Designing a nanobody against Laribacter RfaH

The target was the transcription antitermination protein RfaH from Laribacter: MKTVSEEKMHWYLVHTKPRQEQCALQNLQQQGYQCYLPMLATEKLRQGRLVVSEEALFPRYLFIRLGLGQSDKSWAPIRSTRGVNQLVRFGTEPARIDDGLIERLRGHDAARANPEPLFRTGERVRLTDGPFAGIEGIYQMTDGESRVMVLIEFLTRPVVARVAPGSLRKVV

The binder was a nanobody that began as: QVQLQESGGGLVQAGGSLRLSCAASGSIVSLARMTWYRQAPGKQREWVATMYIAGNTNYASSVEGRFTLSRDNAKNTVYLQMNSLKPEDTAVYYCNLLRGRRQYWGQGTQVTVSS

In silico complex, binder last:
């Protein structure tokens, strides 16, 4: 029964140059390293519309799987790889990351994770244009990419206004 | 409305290869997160691999190094190249597309790996 080689491989942390997580990832992978860059999906406004953007979950960091065996790749090229700042250390030792943490991150990152919403149900917002400009309301929901629904008070009656996402601002 | 159609499954001997395809209706593959799952009889569905909108990929440890994702935006299709197949890879493989808050699933394609 042989399990020795897997016990020698571990996950470590790479610090990248600003906004070069994808560049570092690609260049490390081209050298044959096994890497993992966890992603976060968020809603953002672009040209007045809600879109989904994917960004590094940990800005400027990615994970790399390394070993010390004779058949394992040298660690030396990592620091000089385009997009890489350094292999992160805790004190004098490379920052070793628990395998269980990586597996949990991969599962959450890959499947069923909803994008982080720009506006949340129940959040106070202010309308910035249209006939209700300046009025505050309570964000209800989106109908997708096109419109959002905001509960407002109009003539002492609650009304659902359907507005463009770019016509809202957070009050807080 | 997005429809997904998987294809490329079949029976293969251990050590063999298959390429799964997931074709989406419309020009949406480059705008969405595309994920493969699999489910063996009597087991929970498990994540296999994801291609993010930017084109980078992530793989389950059980398949990394053996499976490779790619996409063809002109054909609106994502591929899963499966090499060095093992009997443990036997399952129904499902394609999932996540766009915004909406998920779309294919019907699945059977992969059977004989020893």
């Amino acid at each position: 029964m042989k399990t020795v080689s897997e016990e020698k491989m571990h996950w470590y942390l790479v610090h990248t140059k600003p906004r070069q997580e994808q560049c570092a990832l690609q260049n490390l992978q081209q050298q044959g390293y096994q890497c993992y860059l966890p992603m976060l999906a968020t809603e953002k406004l672009r040209q007045g519309r809600l879109v989904v953007s994917e960004e590094a979950l940990f800005p400027r960091y990615l994970f790399i799987r390394l070993g010390l065996g004779q058949s394992d790749k040298s660690w030396a090229p990592i620091r000089s790889t385009r997009g890489v700042n350094q292999l992160v250390r805790f004190g004098t030792e490379p920052a070793r990351i628990d395998d269980g943490l990586i597996e949990r991150l991969r599962g959450h990152d890959a499947a069923r994770a909803n994008p982080e919403p720009l506006f949340r149900t129940g959040e106070r917002v202010r309308l910035t244009d249209g006939p209700f400009a300046g009025i505050e309301g309570i964000y209800q929901m989106t109908d997708g990419e096109s419109r959002v629904m905001v509960l407002i008070e109009f003539l002492t009656r609650p009304v659902v206004a359907r507005v463009a996402p770019g016509s809202l601002r957070k009050v807080v | 409305q997005v429809q997904l159609q998987e294809s490329g499954g079949g029976l293969v001997q251990a050590g063999g290869s298959l390429r799964l395809s997931c074709a989406a209706s419309g020009s949406i593959v480059s705008l969405a997160r595309m994920t493969w799952y699999r489910q063996a009889p009597g087991k929970q569905r498990e994540w296999v691999a994801t291609m993010y909108i930017a084109g980078n990929t992530n793989y389950a440890s059980s398949v990394e190094g053996r499976f490779t994702l790619s996409r063809d935006n002109a054909k609106n299709t994502v591929y899963l190249q499966m090499n060095s197949l093992k009997p443990e890879d036997t399952a129904v493989y499902y394609c999932n597309l996540l766009r915004g808050r909406r998920q779309y699933w294919g019907q699945g394609t059977q992969v059977t790996v004989s020893s």

Residues are numbered sequentially along each chain, not by an antibody convention. Every structure and every verdict on binding here comes from computation, and none from experiment.

The starting design leaned on RfaH with its CDR2 loop. Binder Tyr52 lay against target Met39, Glu54 and Asp109, hydrogen bonding to the last. Beside it, binder Ile53 met target Glu54, Asn56 met target Gln22 and Leu25, and Asn58 met target Tyr36 and Arg106. The backbone of binder Tyr59 also bonded to Arg106.

Salt bridges joined CDR1 Arg33 to target Glu54, CDR3 Arg99 to target Glu145, and CDR3 Arg101 to target Glu43. In the framework, Trp47 rested on target Arg106 and Ala110, Ser61 bonded to target Glu103, and Glu64 engaged target Gln34 and Arg106.

Each step made one or two substitutions in the parent sequence, meaning the best design up to that point, and was judged against it.

1. Ile53 to Arg together with Asn58 to Met, both in CDR2, produced a large predicted loss. Ile53 had touched target Glu54 and bonded to it through the backbone, while Asn58 had lain against target Tyr36 and Arg106. Although arginine might seem a natural partner for glutamate, the variant had no reliable pose, and neither substitution could be blamed separately.

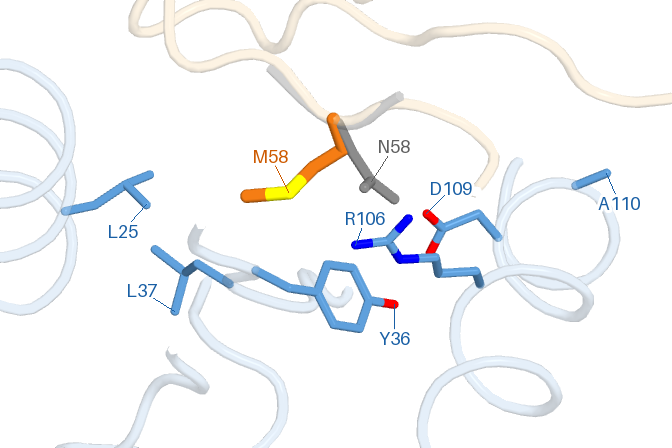
Asn58 to Met near target Tyr36, Arg106 and Asp109, with the old side chain in gray, the new one in orange and target residues in blue. Throughout, dashed lines are the polar contacts of just the one model drawn; only those that persist from model to model count as bonds in the text.

2. Leu98 to Ile, in CDR3, left the prediction essentially unchanged, and the parent sequence was kept. Both isomers only grazed target Ala113, so moving the branch point of the side chain probably had little to disturb.

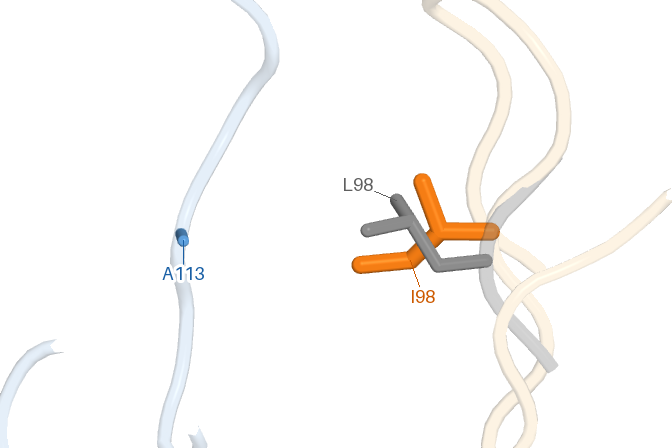
Leu98 to Ile beside target Ala113.

3. Tyr52 to Lys was strongly disfavored by the calculation. The CDR2 tyrosine had covered target Met39 and Glu54 and bonded to Asp109. Lysine offered a positive charge to those two acids, yet no convincing pose emerged, suggesting that charge could not replace a broad ring.

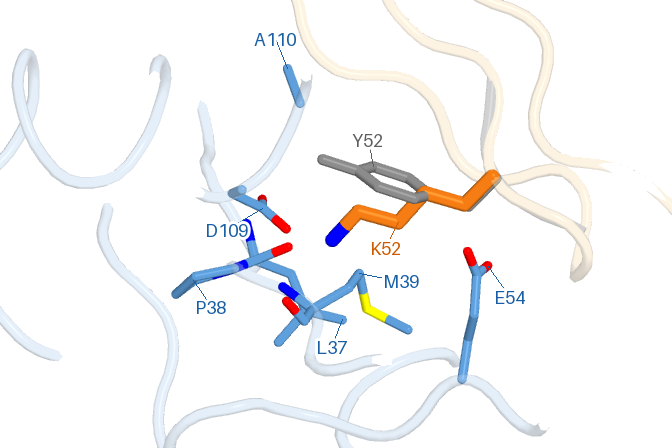
Tyr52 to Lys, laid onto the earlier design's pose, near target Met39, Glu54 and Asp109.

4. Tyr59 to Met, in CDR2, gave a predicted gain and entered the parent sequence. The hydrogen bond to target Arg106 survived, as one made by the backbone can when the side chain changes. Elsewhere, binder Arg101 came to rest on target Pro115. The contacts at position 59 did not explain the improvement.

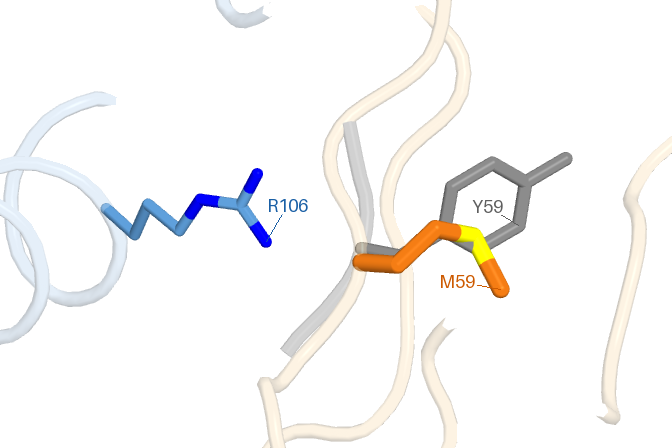
Tyr59 to Met beside target Arg106.

5. Ile53 to Trp with Arg101 to His brought a large predicted loss. The parent's contacts, Ile53 with target Glu54 and Arg101 with target Pro115, gave way to an uncertain placement of the whole binder. Tryptophan may have been too bulky beside the target strand, but the histidine could also have been responsible.

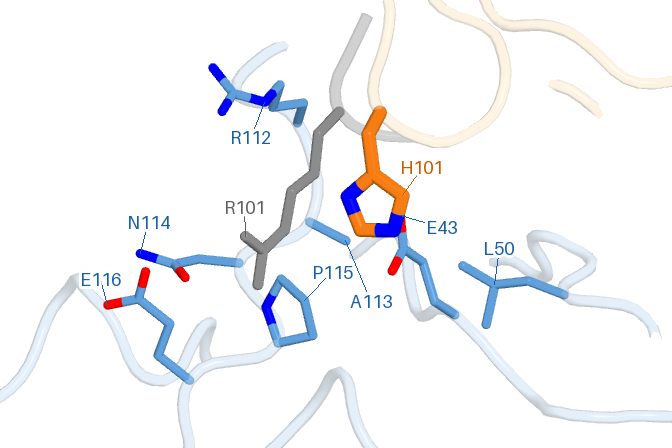
Arg101 to His, laid onto the earlier design's pose, near target Glu43, Asn114 and Pro115.

6. Tyr52 to Phe was heavily disfavored by the calculation. The ring still lay on target Met39 and Glu54, but without the hydroxyl it lost target Asp109. Binder Arg33 moved its hydrogen bonding from the backbone of Asp109 to that of target Arg112 and Ala113, and binder Asn58 let go of target Arg106. A ring of this size apparently needed its polar anchor.

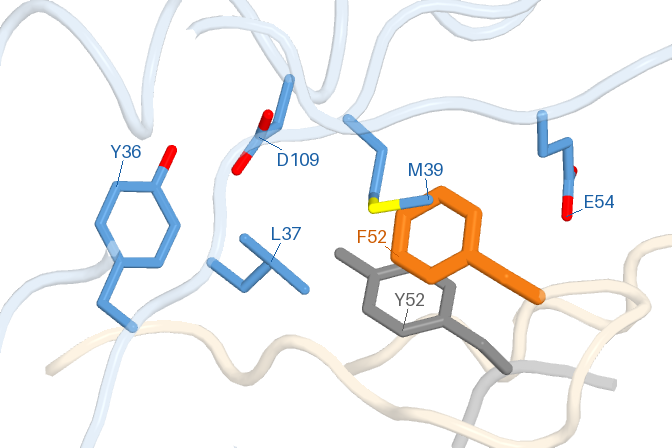
Tyr52 to Phe among target Met39, Glu54 and Asp109.

7. For Tyr52 to Ile, the predicted loss was again large, and no dependable pose was found. Isoleucine is short and branched, with neither a flat face for target Met39 and Glu54 nor a donor for Asp109. Hydrophobicity alone seemed insufficient here.

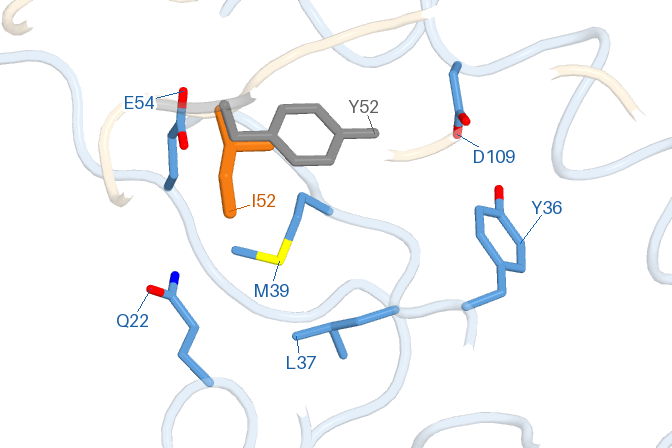
Tyr52 to Ile near target Met39, Glu54 and Asp109.

8. Ala54 to Ile and Met59 to Val, both in CDR2, together caused a large predicted loss. Ile54 kept the alanine's contact with target Gln22 and added Met39, while Val59 retained the backbone bond to target Arg106. However, binder Asn56 lost its hydrogen bond to Gln22, and binder Arg101 left target Pro115. The isoleucine may have crowded its neighbor, though the valine's share was unknown.

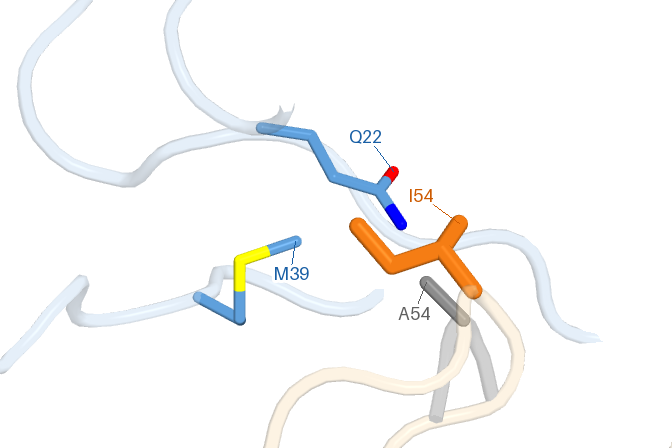
Ala54 to Ile beside target Gln22 and Met39.

9. The calculation strongly disfavored Asn58 to Glu. The asparagine had fitted against target Tyr36 and Arg106 and by now also bonded to the backbone of Arg106. The variant could not be placed with confidence. Glutamate is longer, cannot donate a hydrogen bond and would bring negative charge near target Asp109, any of which might have mattered.

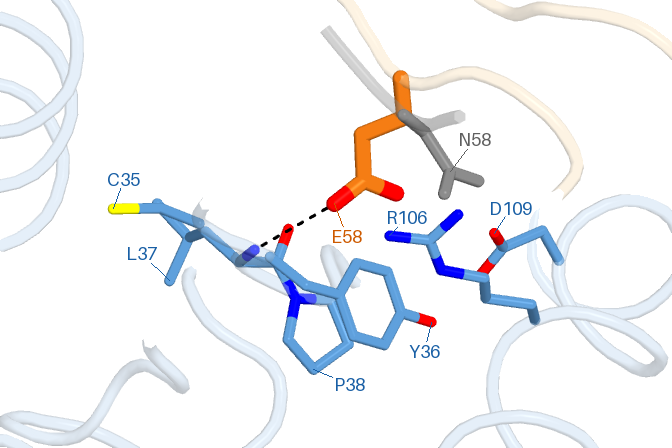
Asn58 to Glu near target Tyr36, Arg106 and Asp109.

10. Tyr52 to Trp with Arg101 to Gln was favored by the calculation, and both were carried forward. Trp52 gave up the bond to target Asp109 but spread across Met39, Leu40, Ala41, Glu54 and Ala113, spanning strands and helix. Where Arg101 had leaned on target Pro115, Gln101 bonded to that residue's backbone and to target Glu43, as an amide is well suited to do.

The pose shifted too. Binder Arg33 traded the backbone of target Asp109 for that of Ala113, binder Trp47 settled on Asp109, and binder Asn58 lost target Tyr36 and its bond to Arg106. This step alone could not divide the credit between the substitutions.

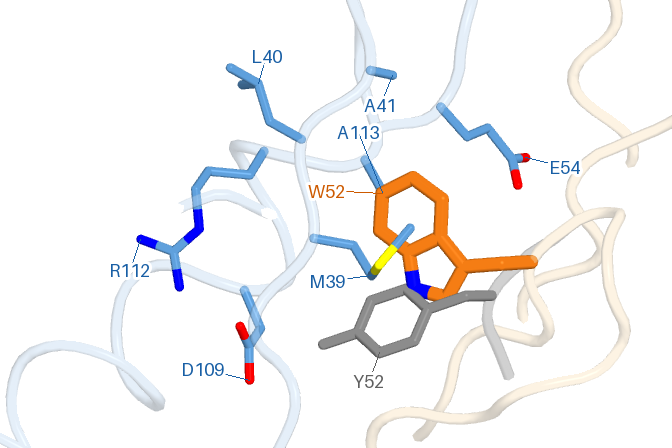
Tyr52 to Trp among target Met39, Leu40, Ala41, Glu54, Asp109 and Ala113.

11. A predicted gain followed Asn56 to Ile, which joined the parent sequence. Isoleucine gave up the asparagine's hydrogen bond to target Gln22, kept contact with Gln22 and Leu25, and reached Met39. Binder Ala54 now formed backbone hydrogen bonds to target Gln22 and Glu54 in place of simply touching Gln22. A nonpolar side chain probably suited the leucine and methionine better, while the backbone took over the polar role.

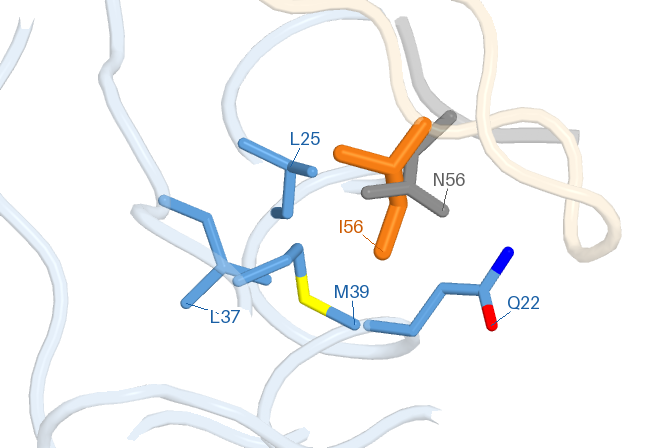
Asn56 to Ile beside target Gln22, Leu25 and Met39.

12. Trp52 to Tyr, a reversion, led to a large predicted loss. Tyrosine recovered the bond to target Asp109 but no longer reached Leu40, Ala41, Arg112 or Ala113. Binder Arg33 also lost target Ala41, and binder Ala54 lost its bond to target Glu54. Because Gln101 stayed, this comparison isolated the tryptophan, whose wider coverage seemed worth more than the hydroxyl's bond.

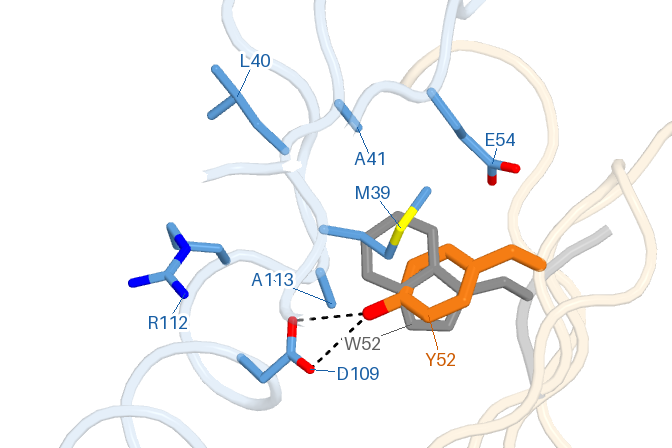
Trp52 to Tyr among target Met39, Leu40, Ala41, Glu54, Asp109, Arg112 and Ala113.

13. Trp52 to Tyr combined with Ile56 to Gln was also strongly disfavored by the calculation. Tyr52 touched only target Met39 and Glu54, this time without bonding to Asp109. Gln56 stayed on target Gln22 and Leu25 but lost Met39. New framework contacts with target Glu103 and Gln34 did not compensate. Since the reversion was costly by itself, the glutamine's effect remained unclear.

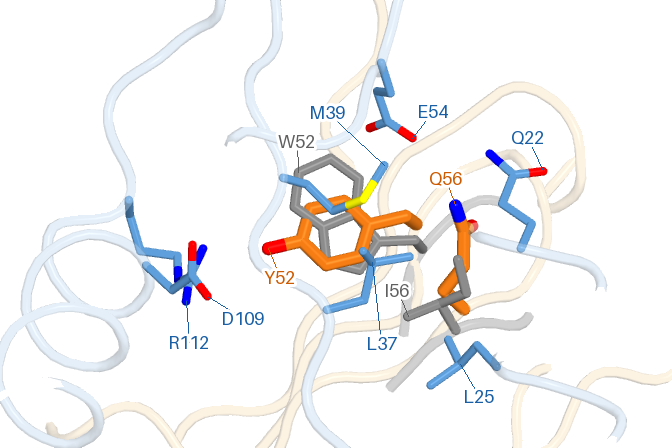
Trp52 to Tyr and Ile56 to Gln near target Gln22, Leu25, Met39 and Glu54.

14. Arg99 to Tyr, in CDR3, resulted in a large predicted loss. Arg99 no longer had a lasting target contact, and tyrosine made none either. The changes appeared elsewhere: binder Arg33 lost target Ala41, Trp52 lost target Arg112, and binder Ala54 lost its bond to target Glu54. An effect on loop shape or overall charge was possible, but local contacts offered no explanation.

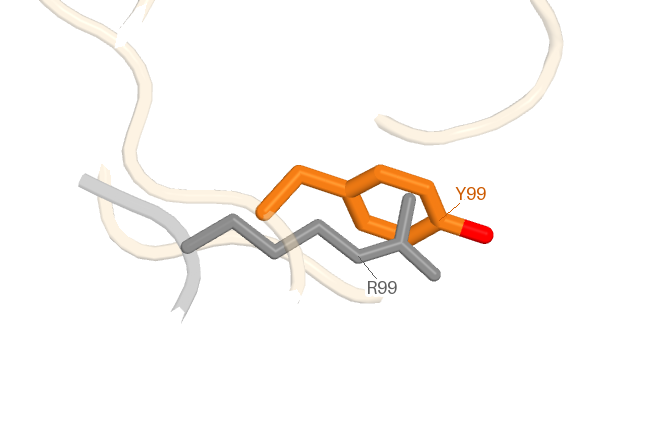
Arg99 to Tyr, with no target residue close enough to be drawn.

15. Trp52 to Met with Gln103 to Leu was sharply disfavored by the calculation, and no credible pose remained. The pair removed both the broad indole ring and the hydrogen bond from CDR3 Gln103 to target Asn114, which a leucine side chain cannot make. Earlier results made position 52 a likely cause, without clearing the leucine.

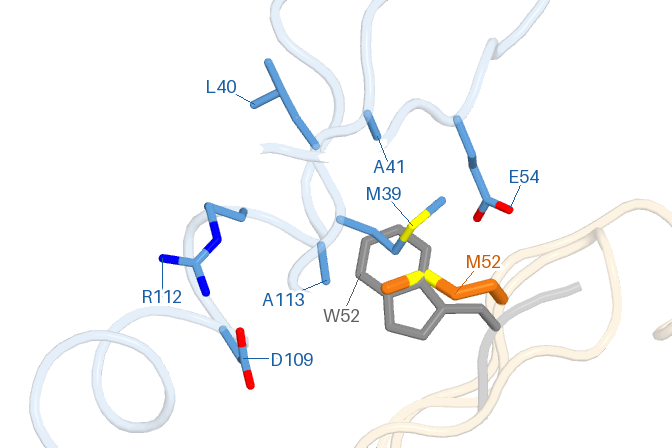
Trp52 to Met near target Met39, Ala41, Glu54 and Ala113.

16. Gly100 to Ser, in CDR3, gave a predicted loss, clear though not large. Glycine had just brushed target Val52 and Pro115. Serine kept no persistent contact, and binder Gln103 lost its bond to target Asn114. Glycine permits backbone angles that other residues resist, so it may have helped position the loop.

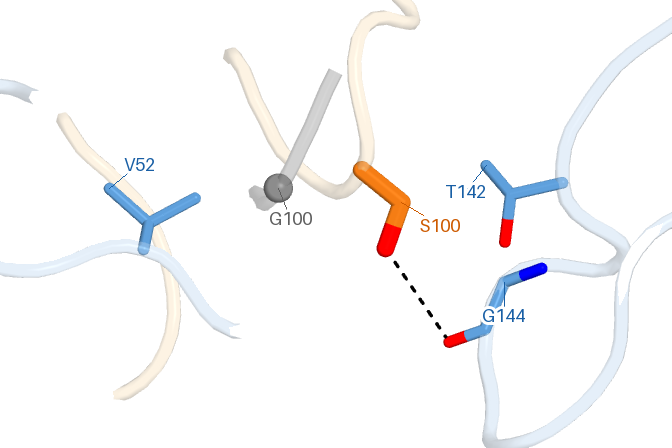
Gly100 to Ser near target Val52, Thr142 and Gly144.

17. With Ile53 to Leu and Ile56 to Arg, the predicted loss was large and the pose could not be trusted. Ile53 had sat against target Glu54, and Ile56 against target Gln22, Leu25 and Met39. A long, charged arginine would plausibly fit that largely nonpolar patch poorly, although the leucine was never tested alone.

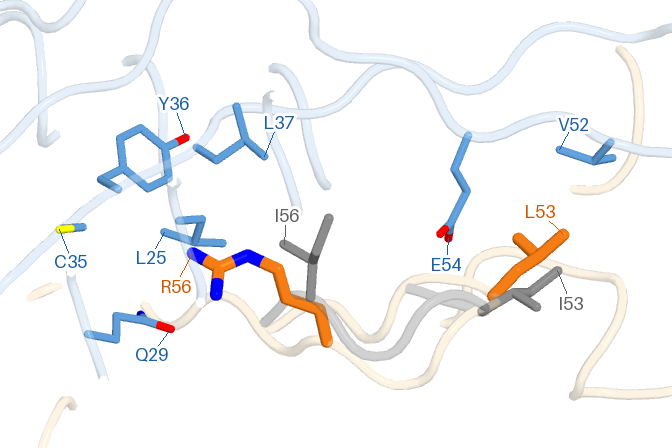
Ile56 to Arg and Ile53 to Leu near target Leu25, Tyr36, Leu37 and Glu54.

18. Leu98 to Phe together with Gly100 to Ser was strongly disfavored by the calculation. Leu98 had come to lie on target Asn114, whereas Phe98 met Pro115, and Ser100 again held no stable contact. The binder contacts lost in step 14 disappeared here as well. The loss exceeded that of the serine alone, suggesting that the bulky ring added a cost in this setting.

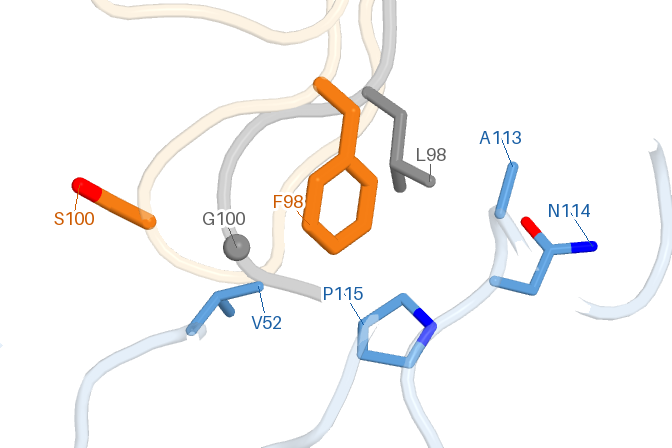
Leu98 to Phe and Gly100 to Ser near target Val52, Ala113, Asn114 and Pro115.

The best design overall was the one from step 11: QVQLQESGGGLVQAGGSLRLSCAASGSIVSLARMTWYRQAPGKQREWVATMWIAGITNMASSVEGRFTLSRDNAKNTVYLQMNSLKPEDTAVYYCNLLRGQRQYWGQGTQVTVSS

It carried Tyr52 to Trp, Asn56 to Ile, Tyr59 to Met and Arg101 to Gln. The calculation favored it by a wide margin over the starting design and was confident in its interface.

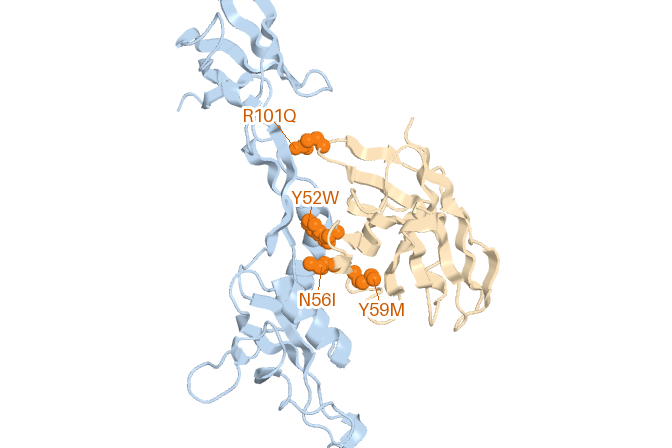
The whole final complex, with the target in pale blue, the binder in pale orange and the side chains that differ from the start as orange spheres.

For this target, the predictions favor an interface centered on CDR2. Binder position 52 is best served by tryptophan, bridging the target's strand residues Met39, Leu40, Ala41 and Glu54 to its helical Arg112 and Ala113. Position 56 prefers nonpolar isoleucine against target Leu25 and Met39. Backbone hydrogen bonds from binder Ile53, Ala54 and Met59 secure target Glu54, Gln22 and Arg106, and methionine is favored over tyrosine at 59 for reasons the contacts leave open.

Around this core, the favored design keeps Asn58 bonded to the backbone of target Leu37, Trp47 on target Asp109 and Ala110, and salt bridges from Arg33 to target Glu54 and from Glu64 to target Arg106. In CDR3, Gln101 and Gln103 offer amides to target Glu43, the Pro115 backbone and Asn114, though neither was changed alone.

The predictions argue against smaller side chains at binder position 52, glutamate at 58, tyrosine at 99 and serine at 100. Replacing Ile53 or enlarging Ala54 also looks risky, but that evidence comes only from paired substitutions.